# Mutating a minibinder against a formiminotransferase subdomain protein

The target was Formiminotransferase N-terminal subdomain domain-containing protein.

Target sequence: MSQIIECVPNFSEGIDSATIDAISNAVRSVPGATLLDVDPGSSTNRTVYTFVGDPESIVEAALAAAKAAYSLIDMRKHKGEHPA

Starting binder sequence: PGRLIINFKKGIQNAIVRLGDDDDDPYIVDVTVVRDDDDDYVTVTATFSDGTTLTMRVPKEMFDDVNSAQRDDDGNIKFYRVDLDGNKFEIDQ

This is the structural model for those sequences.
Amino acid sequence: MSQIIECVPNFSEGIDSATIDAISNAVRSVPGATLLDVDPGSSTNRTVYTFVGDPESIVEAALAAAKAAYSLIDMRKHKGEHPA
Amino acid sequence: PGRLIINFKKGIQNAIVRLGDDDDDPYIVDVTVVRDDDDDYVTVTATFSDGTTLTMRVPKEMFDDVNSAQRDDDGNIKFYRVDLDGNKFEIDQ
């Protein structure tokens, strides 16, 4: 009953604020999920999100964030390949 | 703690970690991937040591694989990858 699950996704967009914000908004659209942190890494071109929720909400939020990232991140223009 | 990492196409990852107070936190004992009958989705199910499950239906076109750290009966941590077809591979991390 008192289960709290943390999701810490890492997505391949750390520069374009419109994309970063769209993913944040996807998480915030899920009742029961609480977005705790958004940490853009411009040098790696990746952003780490932290959100929490109960099992049902966390799954919905995690999937919503991944779907937003999938539709918005254009790998043909990806410039944050893992630097050596 | 047991960590479930779902890898999607385009380098997208969800890392899901169950929060708890301390040593009694449930840990992952199994992860399965099952394709839906209509083949549009896969269902990822993580089973925890307390018998609870976490289930996510992922569109097949965006799914890649799922990695997990699982604890066995001896307390050893082993890492596994489960692919789209449900094949399970032990990996080195």

All structures and binding outcomes described here were predicted by computation, and none was measured in an assay.

## Trial 1: Ile12→Leu + Asp39→Asn

Ile12→Leu + Asp39→Asn was computed to be favorable and became the incumbent. In binder strand 2, Leu12 kept isoleucine's hydrophobic contacts with target Phe11, Ala69 and Tyr70 but lost Ala66, while binder Asn14 stopped packing against target Ala62. Loop position 39 made no lasting contact in either form. The contacts did not explain the gain.

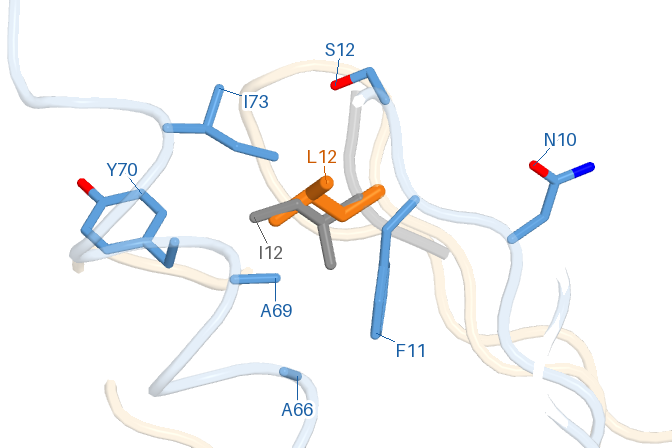
Ile12→Leu, with the old side chain gray, the new one orange, and target residues including Phe11, Ala69 and Tyr70 blue. Only one of the repeated predictions is pictured each time, with dashes for its possible hydrogen bonds; some don't hold up in repeat predictions, and the text doesn't count them.

## Trial 2: Thr55→Tyr + Met56→Ser

Thr55→Tyr + Met56→Ser, in strand 5, was expected to hurt and was dropped. Met56 had rested against target Val59 and Leu63, whereas the short, polar serine only grazed Val59, as position 55 did before and after. Uncovering this hydrophobic helix surface probably outweighed the renewed packing of binder Asn14 against target Ala62.

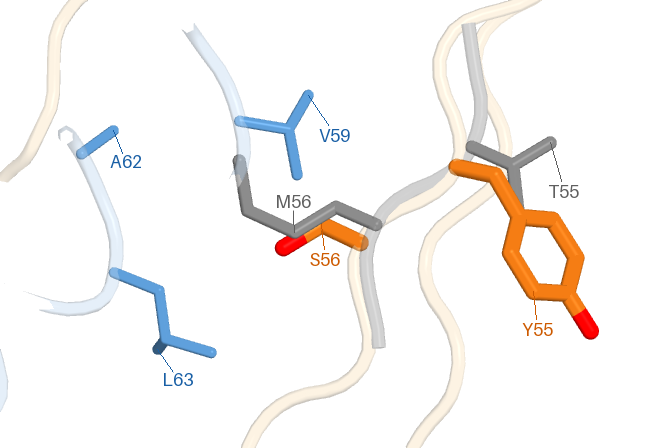
Thr55→Tyr + Met56→Ser beside target Val59, Ala62 and Leu63.

## Trial 3: Ala15→Thr

Ala15→Thr was computed to be neutral, so the incumbent stayed. Both residues hydrogen-bonded to target Val8 backbone to backbone, a form of strand pairing that many side chains can support.

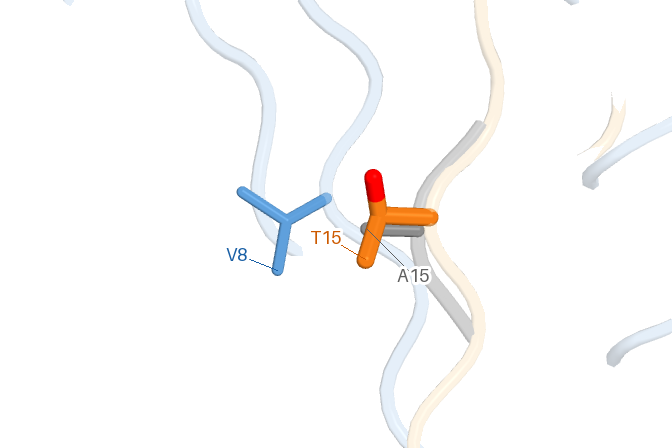
Ala15→Thr beside target Val8.

## Trial 4: Ile16→Asn + Met56→Phe

Ile16→Asn + Met56→Phe was computed to be strongly unfavorable and was discarded. Ile16 had contacted target Cys7, and Met56 target Val59 and Leu63, but the variant could not be placed reliably. Burying a polar amide or substituting a rigid ring for flexible methionine could each have spoiled the fit.

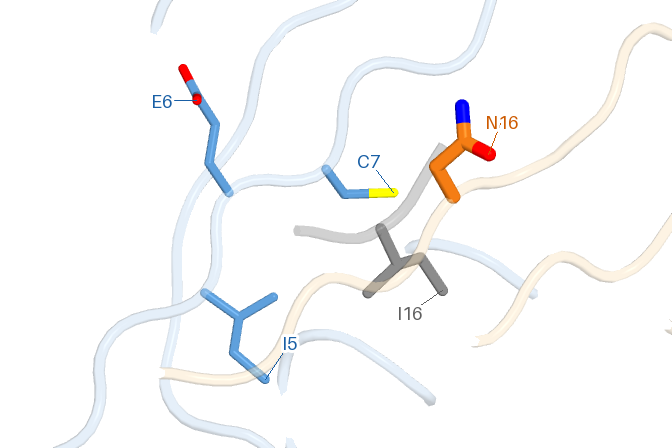
Ile16→Asn with target Ile5, Glu6 and Cys7.

## Trial 5: Val17→His + Arg18→Ser

Val17→His + Arg18→Ser was expected to hurt badly, leaving the incumbent in place. Val17 had paired with the backbone of target Glu6, and Arg18 had hydrogen-bonded to and leaned on target Gln3. No dependable complex emerged, so disruption at this end of strand 2 was only a possible explanation.

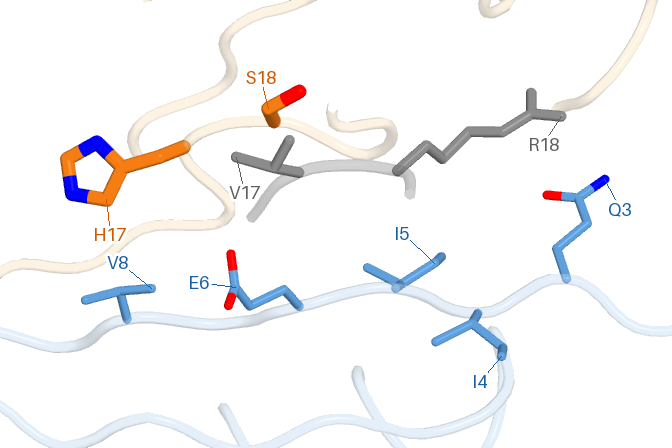
Val17→His + Arg18→Ser, overlaid on the earlier design's pose, with target Gln3, Ile5 and Glu6.

## Trial 6: Lys10→Asn + Arg18→Tyr

Lys10→Asn + Arg18→Tyr was computed to be unfavorable and was not kept. Loop residue Lys10 had lain against target Tyr70 and hydrogen-bonded to its backbone; the shorter asparagine merely brushed that region. Tyr18 lost arginine's hold on target Gln3 and scarcely reached Ile5. Binder Asn14 also left target Cys7, and binder Leu19 lost its backbone bond to target Ile4, suggesting a loosened strand.

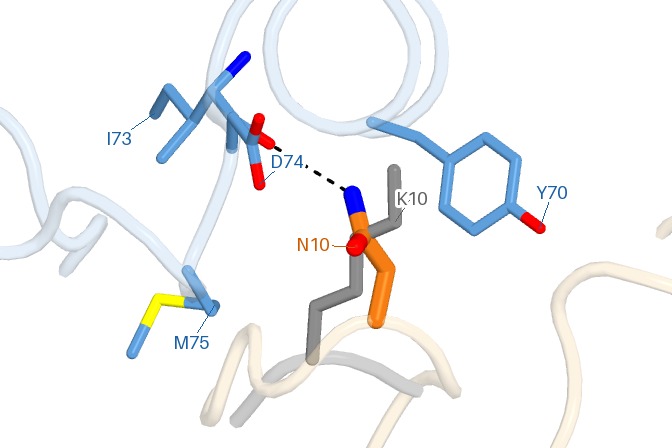
Lys10→Asn, with the old binder overlaid on the new pose, near target Tyr70, Asp74 and Met75.

## Trial 7: Leu54→Tyr

Leu54→Tyr was expected to hurt severely and was rejected. In strand 5, leucine had nestled among target Ile5, Pro55 and Val59. With tyrosine, the binder's placement became uncertain, plausibly because a larger ring tipped with a hydroxyl did not suit that nonpolar site.

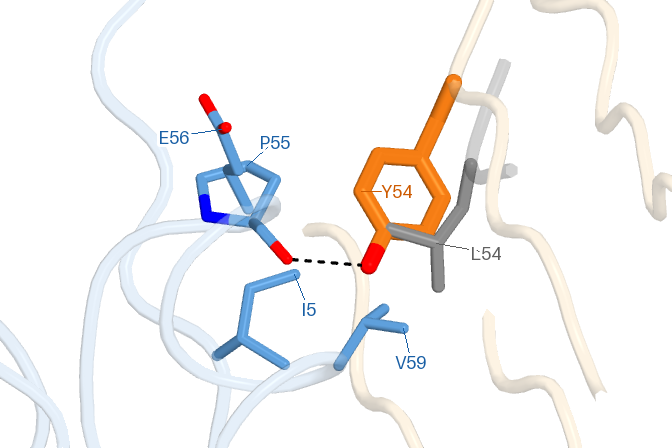
Leu54→Tyr with target Ile5, Pro55 and Val59.

## Trial 8: Ala15→Met + Leu19→Glu

Ala15→Met + Leu19→Glu was expected to make little difference and was not adopted. Met15 added side-chain contact with target Val8, while binder Asn14 and Glu61 gained packing against target Ala62 and Tyr70, respectively. Loop residue Glu19, however, gave up leucine's backbone bond and packing at target Ile4 and put a negative charge near target Glu6. Gains and losses may have cancelled.

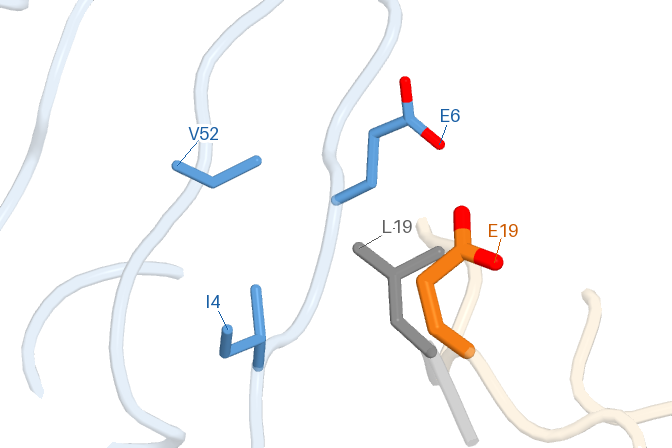
Leu19→Glu near target Ile4, Glu6 and Val52.

## Trial 9: Ala15→Gly + Leu19→Tyr

Ala15→Gly + Leu19→Tyr was computed to be roughly neutral, and the incumbent stood. Both positions preserved their backbone pairing, while Tyr19 traded packing against target Ile4 for a hydrogen bond to Glu6. Binder Lys10 and Leu12 reached target Ile73, but binder Leu54 lost target Ile5.

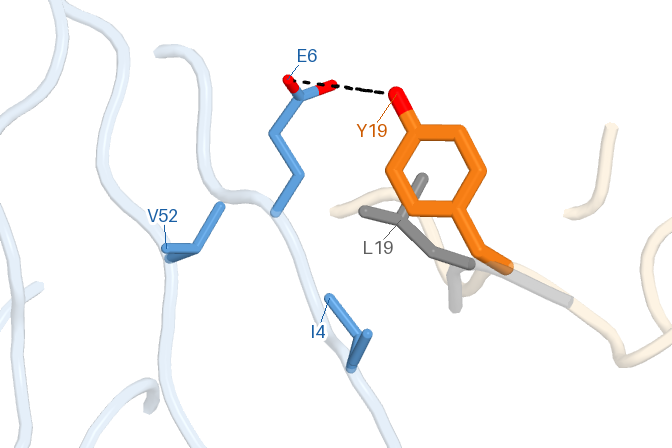
Leu19→Tyr near target Ile4, Glu6 and Val52.

## Trial 10: Lys10→Ile + Val17→Tyr

Lys10→Ile + Val17→Tyr was expected to hurt and was set aside. Ile10 touched target Tyr70, Asp74 and Lys77, but its nonpolar side chain could not replace lysine's hydrogen bond. Tyr17 lost the backbone pairing with target Glu6, and binder Leu54 slipped off target Ile5. The extra packing apparently did not compensate.

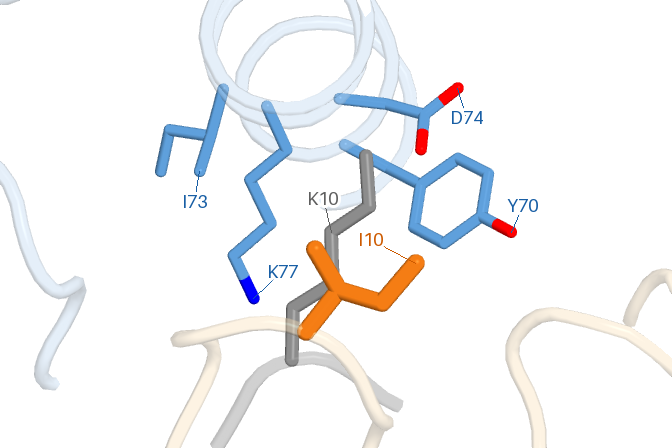
Lys10→Ile with target Tyr70, Asp74 and Lys77.

## Trial 11: Ala15→Gly + Glu61→Val

Ala15→Gly + Glu61→Val was computed to be highly unfavorable and went no further. Ala15 had paired with target Val8, and the backbone of loop residue Glu61 had hydrogen-bonded to target Tyr70; the variant gave no trustworthy arrangement. Glycine had been tolerated in trial 9, so suspicion fell on the branched valine distorting the loop, although it was never tested alone.

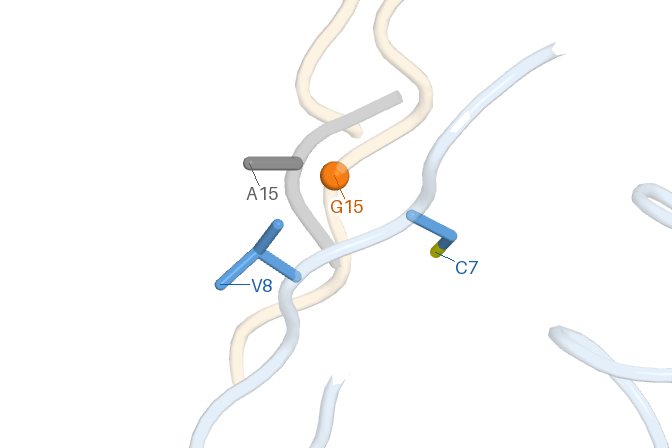
Ala15→Gly beside target Cys7 and Val8.

## Trial 12: Asn14→Met + Arg18→Tyr

Asn14→Met + Arg18→Tyr, both in strand 2, was expected to help and became the incumbent. Asn14 had touched target Cys7 and hydrogen-bonded to the backbone of Ala62. Methionine gave up that bond but spread across target Cys7, Pro9, Phe11, Ala62 and Ala66, a nonpolar pocket between strand and helix. Tyr18 retained the interactions with target Gln3 and added Ile5. Better hydrophobic burial likely helped, though neither mutation was isolated.

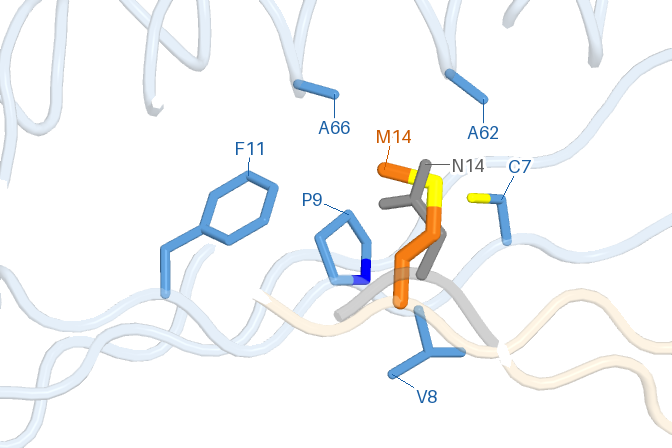
Asn14→Met among target Cys7, Pro9, Phe11, Ala62 and Ala66.

## Trial 13: Val17→Thr

Val17→Thr was computed to be favorable and was carried forward. Threonine, shaped like valine but more polar, kept the backbone pairing with target Glu6. Elsewhere, binder Gly11 regained a backbone hydrogen bond to target Arg46, and binder Thr52 met target Pro55. With local contacts unchanged, a subtle repositioning may have produced the benefit.

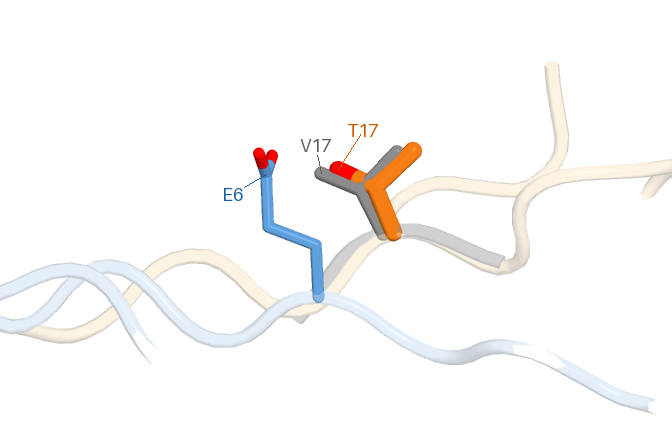
Val17→Thr beside target Glu6.

## Trial 14: Leu12→Val + Leu54→Met

Leu12→Val + Leu54→Met was expected to hurt greatly and was dropped. The shorter Val12 gained target Ala66 but lost Tyr70, while Met54 kept target Val59 but lost Ile5 and Pro55. The contacts just gained by binder Gly11 and Thr52 also vanished. Either leucine's shape, or both, may have mattered.

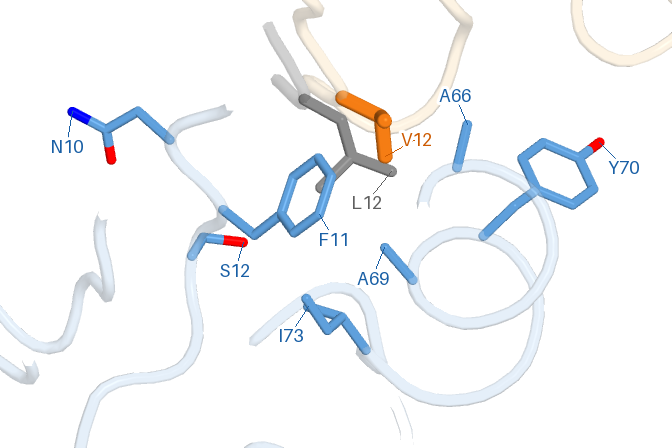
Leu12→Val with target Phe11, Ala66, Ala69 and Tyr70.

## Trial 15: Lys10→Asn + Ala15→Thr

Lys10→Asn + Ala15→Thr was computed to be strongly unfavorable, so the incumbent remained. Asn10 still touched target Tyr70 but lost the bond to its backbone and the contact with Met75. Binder Leu12 and Thr52 parted from target Tyr70 and Pro55, respectively. Since Ala15→Thr alone had earlier been neutral, losing lysine was the likelier cause.

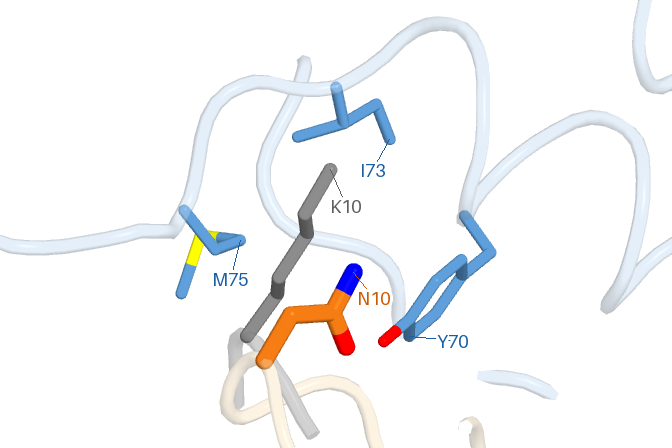
Lys10→Asn near target Tyr70, Ile73 and Met75.

## Trial 16: Lys10→Asn + Asp25→Ala

Lys10→Asn + Asp25→Ala was expected to hurt substantially and was rejected. Asn10 again lacked the hydrogen bond to target Tyr70 and the contact with Met75. Binder loop position 25 had no persistent target contact before or after, which again suggested that lysine's reach mattered.

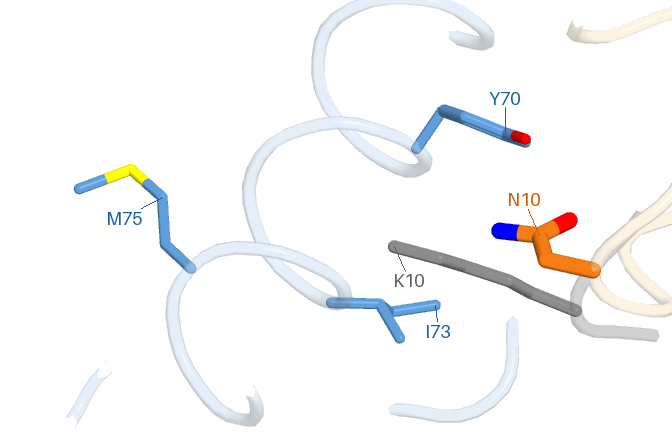
Lys10→Asn alongside target Tyr70, Ile73 and Met75.

## Trial 17: Lys10→Asn + Val58→Ile

Lys10→Asn + Val58→Ile was computed to be very unfavorable and was not retained. Position 58 in strand 5 only skimmed target Leu63 either way. Asn10 kept just its packing against target Tyr70, and binder Gly11, Leu12 and Thr52 lost target Arg46, Tyr70 and Pro55, respectively. A disturbance at position 10 may have spread across the interface.

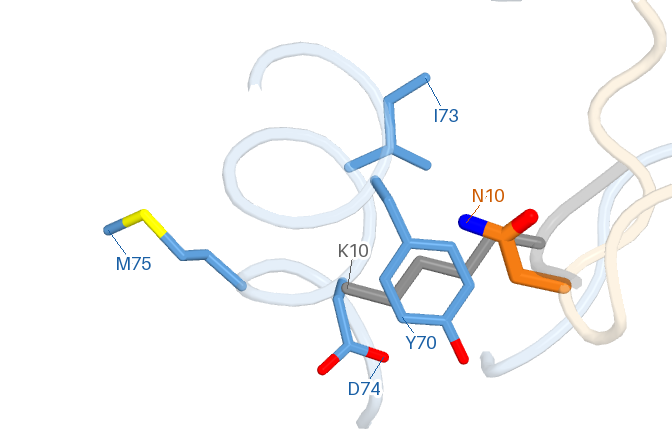
Lys10→Asn with target Tyr70, Asp74 and Met75.

## The resulting design

The best design, from trial 13, carried Ile12→Leu + Asn14→Met + Val17→Thr + Arg18→Tyr + Asp39→Asn. It was computed to be far more favorable than the start, with a confidently predicted interface.

Final binder sequence: PGRLIINFKKGLQMAITYLGDDDDDPYIVDVTVVRDDDNDYVTVTATFSDGTTLTMRVPKEMFDDVNSAQRDDDGNIKFYRVDLDGNKFEIDQ

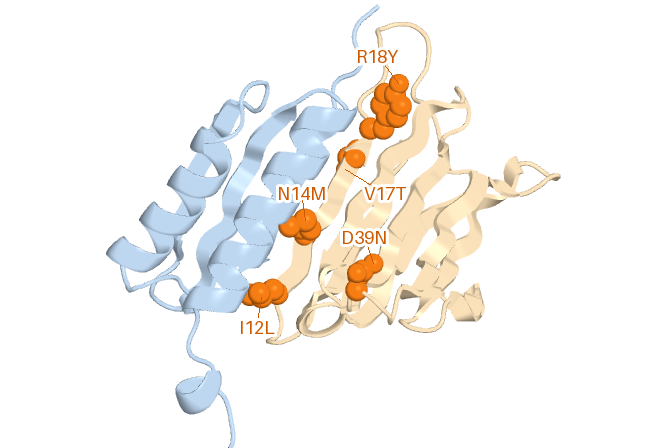
The final complex, with the target pale blue, the binder pale orange and the side chains that differ from the start as orange spheres.

## What this target wants from a binder

The predictions favored a binder strand whose backbone at positions 13, 15, 17 and 19 paired with target Asn10, Val8, Glu6 and Ile4. Positions 15 and 19 accepted varied side chains in several trials, while 17 did best with small, branched threonine.

Around that strand, the preferred side chains were largely hydrophobic: Leu12 against target Phe11 and Tyr70, Met14 in the pocket between strand and helix, Tyr18 by target Gln3 and Ile5, and Leu54 and Met56 around target Val59. Position 10 fared best as lysine, long enough to lie along target Tyr70 and hydrogen-bond to its backbone.

The predictions argued against tyrosine at binder position 54 and against every variant lacking Lys10. Less certainly, because the evidence came from pairs tried once, they disfavored a shorter residue at 12, a polar one at 16, rings at 17, serine at 18, methionine at 54, serine or phenylalanine at 56, and valine at 61.